# A nanobody against the chemotaxis protein CheW

The target is the purine-binding chemotaxis protein CheW from Bacteroidia.

Target sequence: MEDVQEITLLSFQIQEDTFAVNALKVDHILEVPENITPVPNAPEFIKGIINLHGNIIPVADMRIIMGKEDITSNQDNSIIVINPANNQDSRVGIMVDIVKEVIETKSSELKETVLDGKKGLIESFEGTLLINDEFIHIIDMNNLAEIIEK

Starting nanobody, numbered sequentially along the chain: EVQLVESGGGLVQPGGSLTLSCAASGFTVSDYGMAWYRQAPGKKRELVAYISAFGFIYYMDSVKGRFTISRDNAKNSVYLQMNSLRAEDTAVYYCAKRSGYNYRRGSRTPAYWGQGTLVTVSS

In silico complex, binder last:
Amino acid sequence: MEDVQEITLLSFQIQEDTFAVNALKVDHILEVPENITPVPNAPEFIKGIINLHGNIIPVADMRIIMGKEDITSNQDNSIIVINPANNQDSRVGIMVDIVKEVIETKSSELKETVLDGKKGLIESFEGTLLINDEFIHIIDMNNLAEIIEK
Amino acid sequence: EVQLVESGGGLVQPGGSLTLSCAASGFTVSDYGMAWYRQAPGKKRELVAYISAFGFIYYMDSVKGRFTISRDNAKNSVYLQMNSLRAEDTAVYYCAKRSGYNYRRGSRTPAYWGQGTLVTVSS
Repeated sequence: MEDVQEITLLSFQIQEDTFAVNALKVDHILEVPENITPVPNAPEFIKGIINLHGNIIPVADMRIIMGKEDITSNQDNSIIVINPANNQDSRVGIMVDIVKEVIETKSSELKETVLDGKKGLIESFEGTLLINDEFIHIIDMNNLAEIIEK
Repeated sequence: EVQLVESGGGLVQPGGSLTLSCAASGFTVSDYGMAWYRQAPGKKRELVAYISAFGFIYYMDSVKGRFTISRDNAKNSVYLQMNSLRAEDTAVYYCAKRSGYNYRRGSRTPAYWGQGTLVTVSS
């Protein structure tokens, strides 16, 4: 396949690992509000909901989604609101440790993502970049949305 | 504090196999990216294999399919299984804790390397 696409990514950290999502699917970046409204009987990874300009957005803890069990909670976190399907009802927030930067790259620079066993709930990645000795794993946003919305 | 001790190197014939071990102390291996590097005489140190805290794996092209990185959290150890060894695999192999991002301070923690273990592939 010779069809090389320009891609724009927003990178972020979850603990010691760096991930990214398609930046064109990012709606907002928020500081974690003082109050996130709990959702009764929600899966453990759902921290609750937030009200963003009158819209109810579920917020998921990406540390739990990635299968990290020993969670330190004394950190400043950020919420990245993503819109995988480009419609108002598909928006979800992901809570991450640190939002990093926007990266411009090409699809030809992606390497196959290899994961040793299944850890956490994510089963699909779009690929992995190696830039300046940093591995950046690009999350499949449709897979992520399916996990959060189910 | 942080210590990485490699073992398992030695002399092996082409086509042979070795298992390298890296015993870590002073940190939990599953919390960080861990890597094997190698350095042949007169050459730069190069990344051979990597396993992230979440379990993402990378291999340099020349070893893909022949080498396998793994870890044993109960023993706080990382391994490199090397099969179908070739003369060009001859090097000192180093276990490394990858530098990490301290998200509270916005800065990286330093990388640490072990002292290395020599692998010689020769007829």

All structures and binding outcomes here are computed predictions, untested by experiment.

## The CDR2 backbone and the CDR3 loop

Round 1 models I57S+Y101S, and the pair appears to impair binding. In the starting design, our first baseline, I57 pairs backbone to backbone with target V114 and rests against V114 and D116, while Y101 lies on target Q13 and I98. The variant cannot be placed reliably. Serine probably offers too little nonpolar surface, though either swap could be responsible.

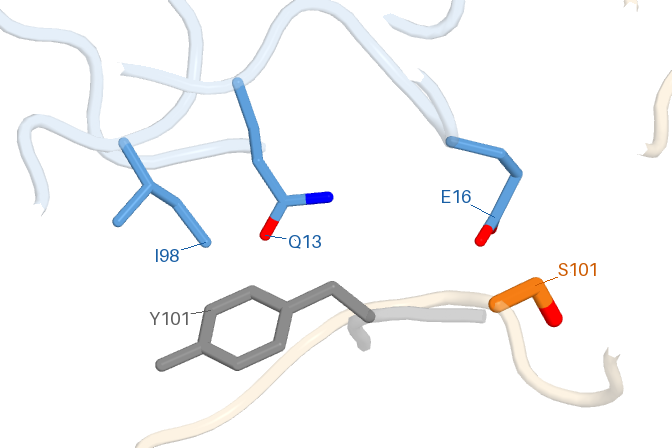
Y101S on the earlier pose near target Q13, E16 and I98, with the old side chain gray, the new one orange and target residues blue. These views use one predicted model apiece and draw its polar contacts as dashes; the text counts only contacts that most of the models share.

In round 2, A53R+I57W is expected to weaken the complex. Binder A53 only grazes target D17, and I57 sits where the two backbones meet. Both replacements are much larger and may crowd this close approach, but there is no dependable pose to check that against.

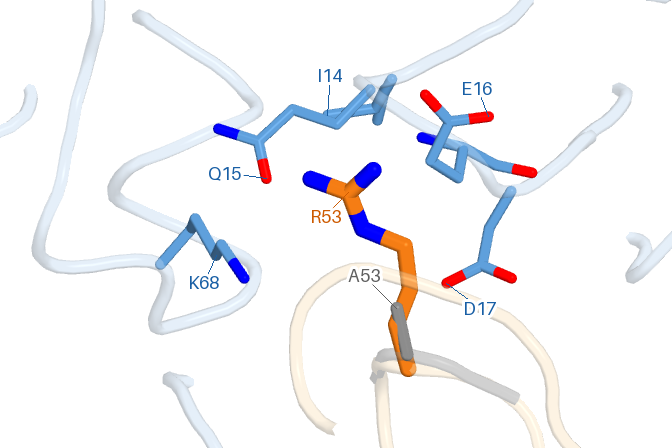
A53R on the earlier pose, beside target Q15, E16, D17 and K68.

Under S99P+N102D, round 3, predicted affinity moves sharply upward, and this becomes the baseline. Neither CDR3 position had a steady contact before; now P99 just brushes target E16, and D102 still has none. The gains lie elsewhere: binder F56 reaches target M66, and binder R98 forms a salt bridge with target D133. Proline restricts the backbone and may hold the loop in a useful shape, but its effect cannot be separated from that of the new charge.

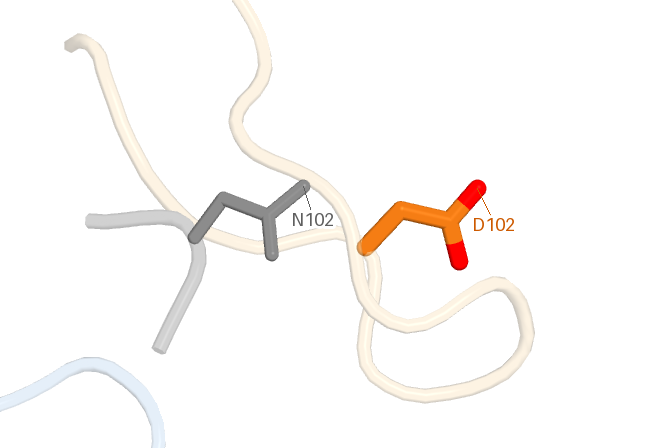
N102D, with the old binder laid onto the new pose and no target residue close enough to draw.

## The aromatic face of CDR2 and its surroundings

Round 4 models S52D+Y58W, which appears to reduce binding. Binder S52 was hydrogen-bonded to target D17. Aspartate bonds to target H137 instead but puts a negative charge beside D17, a plausible cost. W58 keeps the tyrosine's contacts with target K111 and F135. Meanwhile, target K68 loses both its salt bridge to binder D31 and its packing with binder F54.

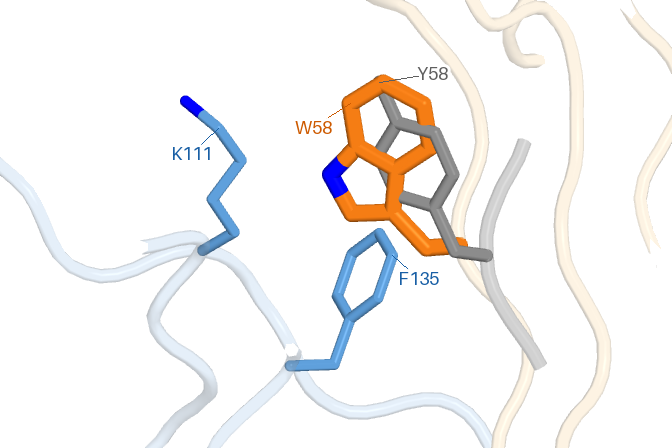
Y58W against target K111 and F135.

Y50R+F54L, in round 5, is expected to weaken the complex greatly. In the baseline, Y50 leans on target F135, and F54 spreads across target I14, Q15, D17, F19, M66 and K68. No convincing pose emerges. Putting a charge against F135 and removing a broad ring could each undermine this packing.

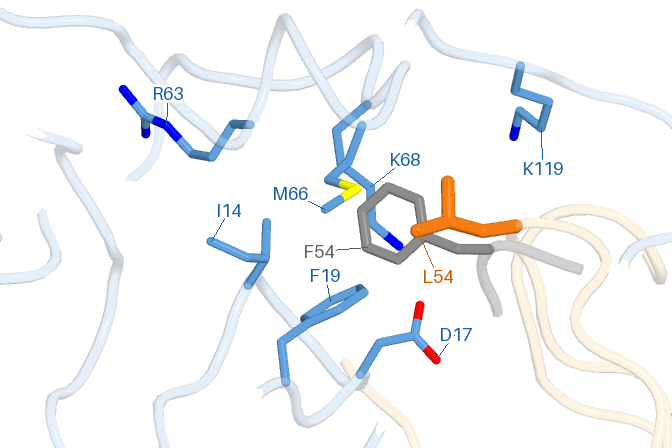
F54L among target I14, D17, F19, M66 and K68.

With F56P+R104S in round 6, predicted affinity falls steeply. Binder F56 occupies a largely hydrophobic patch formed by target F19, M66, T113, L115, F125 and H137, and R104 pairs with target D70. The variant's placement is unresolved. Proline removes the aromatic ring and could distort the backbone pairing on either side, while serine gives up the charge that suits D70.

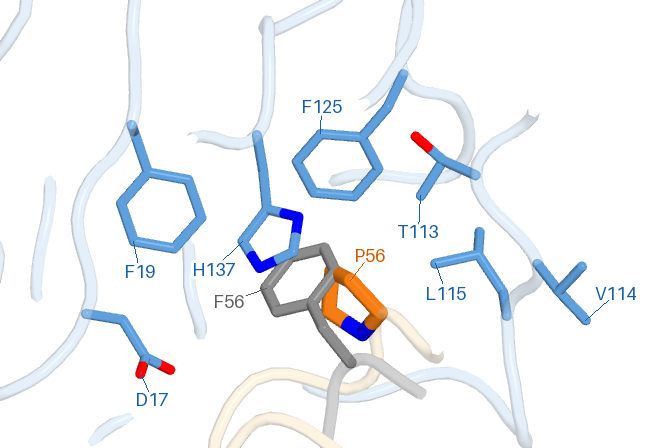
F56P facing target F19, T113, L115, F125 and H137.

Round 7 models F56Y+P99Y, and binding appears badly impaired. One swap brings a hydroxyl to the hydrophobic patch around target F19 and F125; the other replaces the proline near target E16 with a bulky ring. Burying a polar group or loosening CDR3 could explain the drop, but no trustworthy pose distinguishes the two.

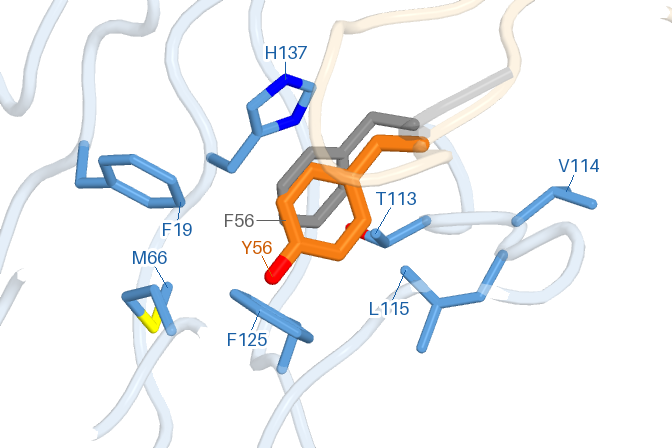
F56Y beside target F19, M66, L115 and F125.

In round 8, F54N+G55K is expected to leave the complex much weaker. Asparagine is a small, polar substitute for a ring that lies against target F19 and M66. Binder G55 makes a backbone hydrogen bond with target D116, and lysine may fit that close contact poorly. These are inferences from the baseline, since the variant finds no clear binding position.

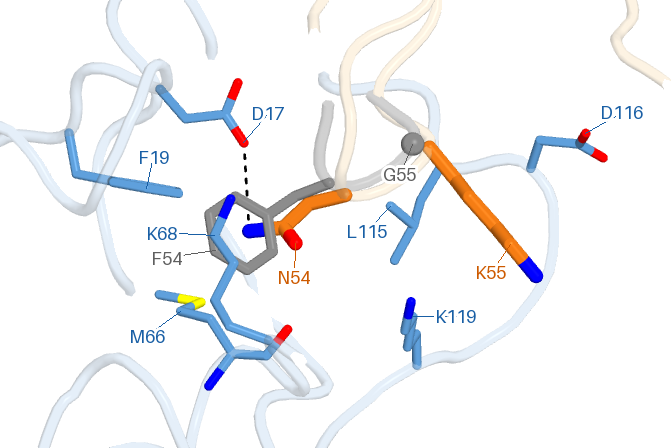
F54N+G55K near target F19, M66, D116 and K119.

Under D31E+S52N, round 9, computed affinity drops a long way. Binder D31 forms a salt bridge with target K68, and S52 a hydrogen bond with target D17. Both swaps keep the general chemistry while adding length, yet the complex can no longer be modeled with confidence. Reach may matter here, although the contacts do not explain so large a loss.

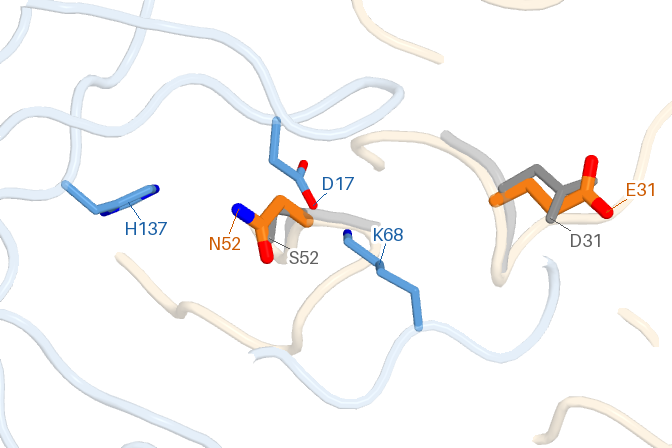
D31E+S52N with target D17, K68 and H137.

Round 10 models F56I+G106S, which appears to impair binding. I56 still meets target F19, F125 and H137 but no longer covers M66, T113 or L115, suggesting that it underfills the patch. Binder position 106 trades a glancing contact with target N74 for one with N132. The salt bridge from binder R98 to target D133 also goes, and new contacts from binder I51 and R108 evidently do not compensate.

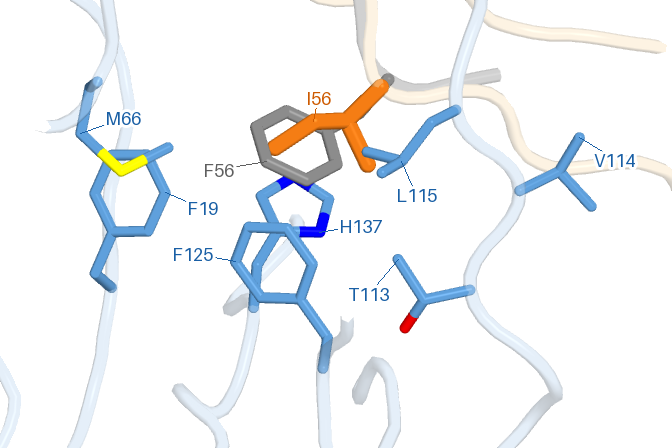
F56I amid target F19, M66, T113, L115, F125 and H137.

F56Y+Y103N, in round 11, is expected to weaken the complex severely. Y56 retains the phenylalanine's contacts except target M66. The larger local change is in CDR3: Y103 lay against target Q15 and E16, with hydrogen bonds to Q15 and N74, whereas N103 merely skims target Q13. That loss is a likely contributor, though the hydroxyl at position 56 may cost something too.

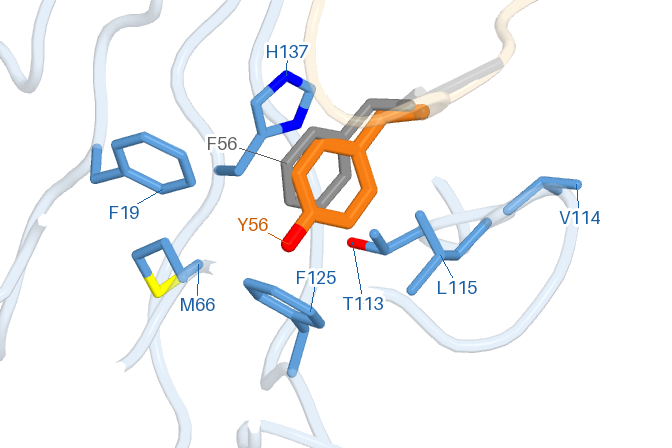
F56Y with target F19, M66, T113, L115 and H137.

## The CDR3 side of the interface

Under Y101H+R105K, round 12, predicted affinity stays about level, and the baseline is kept. Histidine preserves the tyrosine's packing on target I98 and its backbone hydrogen bond to E16, and also engages target Q13. Neither arginine nor lysine at binder position 105 has a steady partner. The salt bridge from binder D31 to target K68 disappears, which suggests it is dispensable.

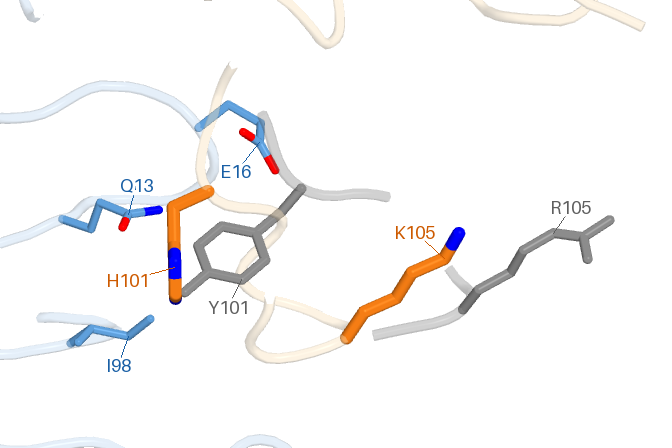
Y101H+R105K near target Q13, E16 and I98, with the old binder laid onto the new pose.

Round 13 models S107T+R108Y, which appears to enhance binding, so both swaps join the baseline. Neither old residue held a lasting contact; T107 still has none, and Y108 only grazes target Q13. Over in CDR2, F54 leaves target I14 for L115 and K119, gaining a backbone hydrogen bond to K119. Binder D31 and S52 lose their links to target K68 and D17. The benefit may come from an indirect reseating of the binder, since the swapped residues' own contacts explain little.

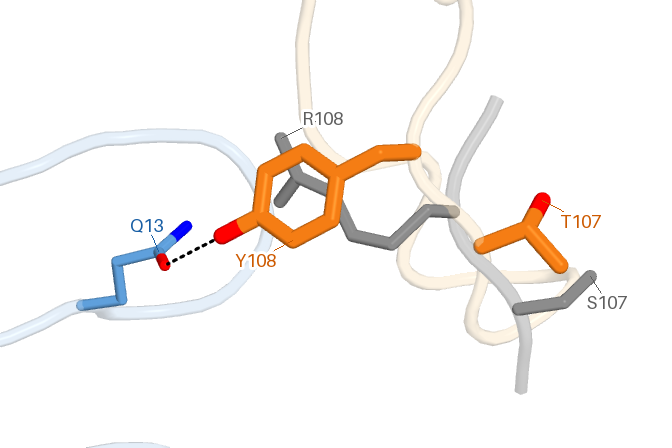
S107T+R108Y with target Q13.

In round 14, Y103N+Y108H is expected to weaken the complex greatly. Y103 was hydrogen-bonded to target Q15 and rested against Q15 and D70; asparagine offers only a backbone hydrogen bond to target S73. H108 loses the light touch on target Q13, and binder F54 slips from target L115 and K119 back toward I14 and D17. This echoes round 11 and suggests that the ring at 103 matters, although Y103N is never tested alone.

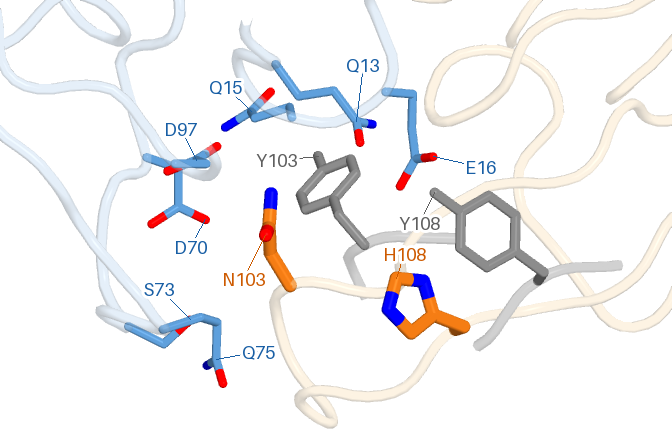
Y103N+Y108H near target Q13, Q15, D70 and S73.

With R98H+Y101H in round 15, predicted affinity moves far downward. H98 still lies on target F135 but loses the arginine's salt bridge to D133 and its hydrogen bond to that residue's backbone. Binder position 101 makes only light contacts before and after, while F54 again leaves target L115. Because Y101H seemed tolerated on the earlier baseline, the shorter, mostly uncharged side chain at 98 is the likelier cause.

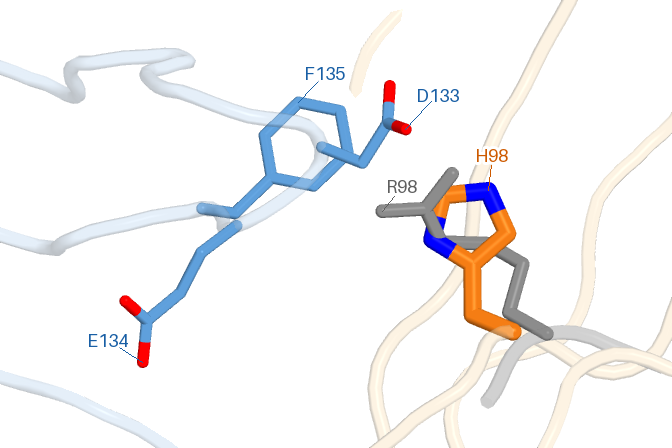
R98H beside target D133, E134 and F135.

## The patches around target L115 and F135

Round 16 models F56L+Y103L, and binding appears to suffer heavily. L56 holds target T113, L115, F125 and H137 but loses D17 and F19. L103 lies against target Q15, D97 and I98, giving up the hydrogen bond to Q15 and the contact with D70. Binder F54 also loses its hydrogen bond to target K119. Hydrophobicity alone seems insufficient at one or both swapped positions.

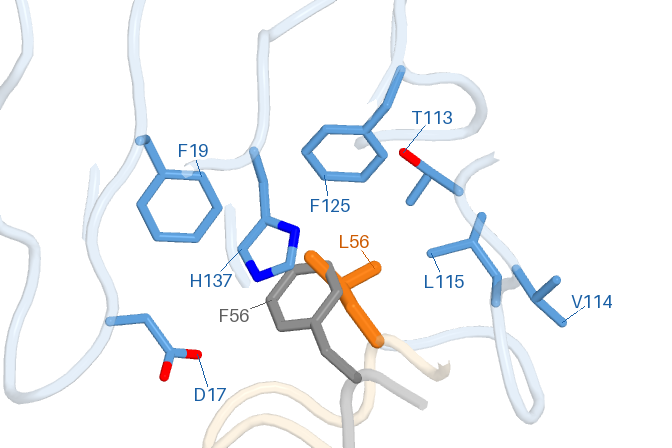
F56L facing target D17, F19, L115, F125 and H137.

F54W+Y58R, in round 17, is expected to make the complex far weaker. In this baseline F54 fits among target M66, G67, K68, L115 and K119, and Y58 rests on target F135. The variant has no reliable pose. Tryptophan may be too large for the first site, and arginine would replace a ring with a positive charge near target K111.

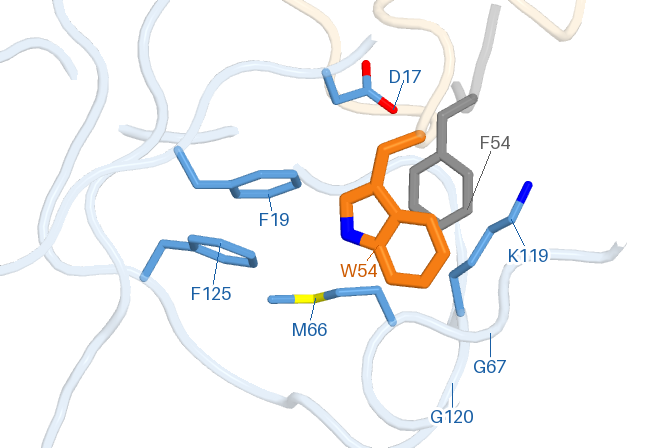
F54W among target F19, M66, G67 and K119.

Under Y58F+R98V, round 18, predicted affinity moves downward. F58 keeps the contact with target F135, whereas V98 loses hold of both target D133 and F135. As in round 15, losing the arginine is the more plausible cause, though the contacts do not explain why this drop is smaller.

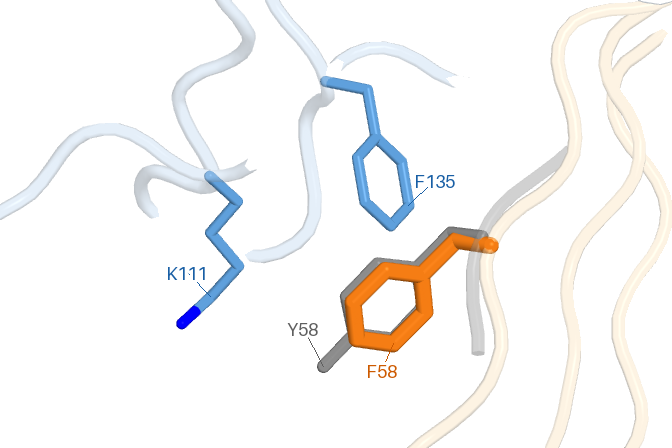
Y58F next to target K111 and F135.

## The whole interface

The best design is the round 13 baseline, carrying S99P+N102D+S107T+R108Y. It is predicted to bind far better than the start, with moderate confidence in the modeled interface.

Final sequence: EVQLVESGGGLVQPGGSLTLSCAASGFTVSDYGMAWYRQAPGKKRELVAYISAFGFIYYMDSVKGRFTISRDNAKNSVYLQMNSLRAEDTAVYYCAKRPGYDYRRGTYTPAYWGQGTLVTVSS

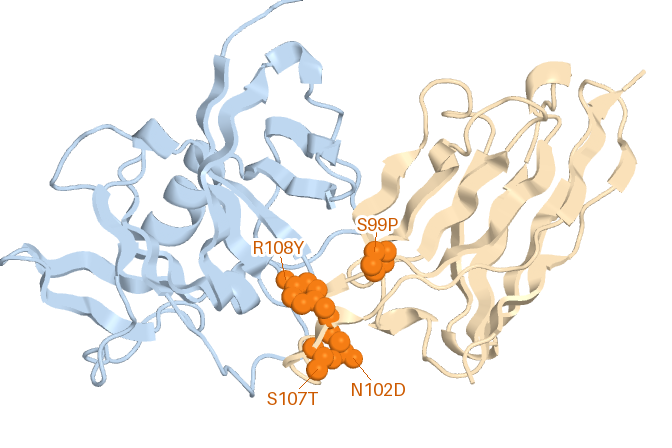
The final complex, with CheW pale blue, the nanobody pale orange and the side chains of S99P+N102D+S107T+R108Y as orange spheres.

The predictions favor a binder whose CDR2 pairs with the target backbone, through G55 to target D116 and I57 to target V114. They favor phenylalanine at binder position 54, against target M66 and K68, and at 56, over target F19, L115 and F125. Binder L47, Y50 and Y58 supply nonpolar and aromatic surface around target F135.

In CDR3, they favor a long, positive side chain at 98 to reach target D133, and tyrosine at 103 to combine packing with a hydrogen bond to target Q15. Binder D61, K64 and R104 add salt bridges to target K111, E112 and D70, respectively, of untested individual worth. The favored pairs, P99 with D102 and T107 with Y108, hardly touch CheW and probably help by positioning the residues that do.

Since every round changes two residues, advice on single positions remains an inference. Within that limit, the predictions argue against shrinking, enlarging or adding polarity to F54 and F56, replacing I57, R98 or Y103, or placing an acid beside target D17. They favor keeping those anchors and varying the CDR3 positions around them.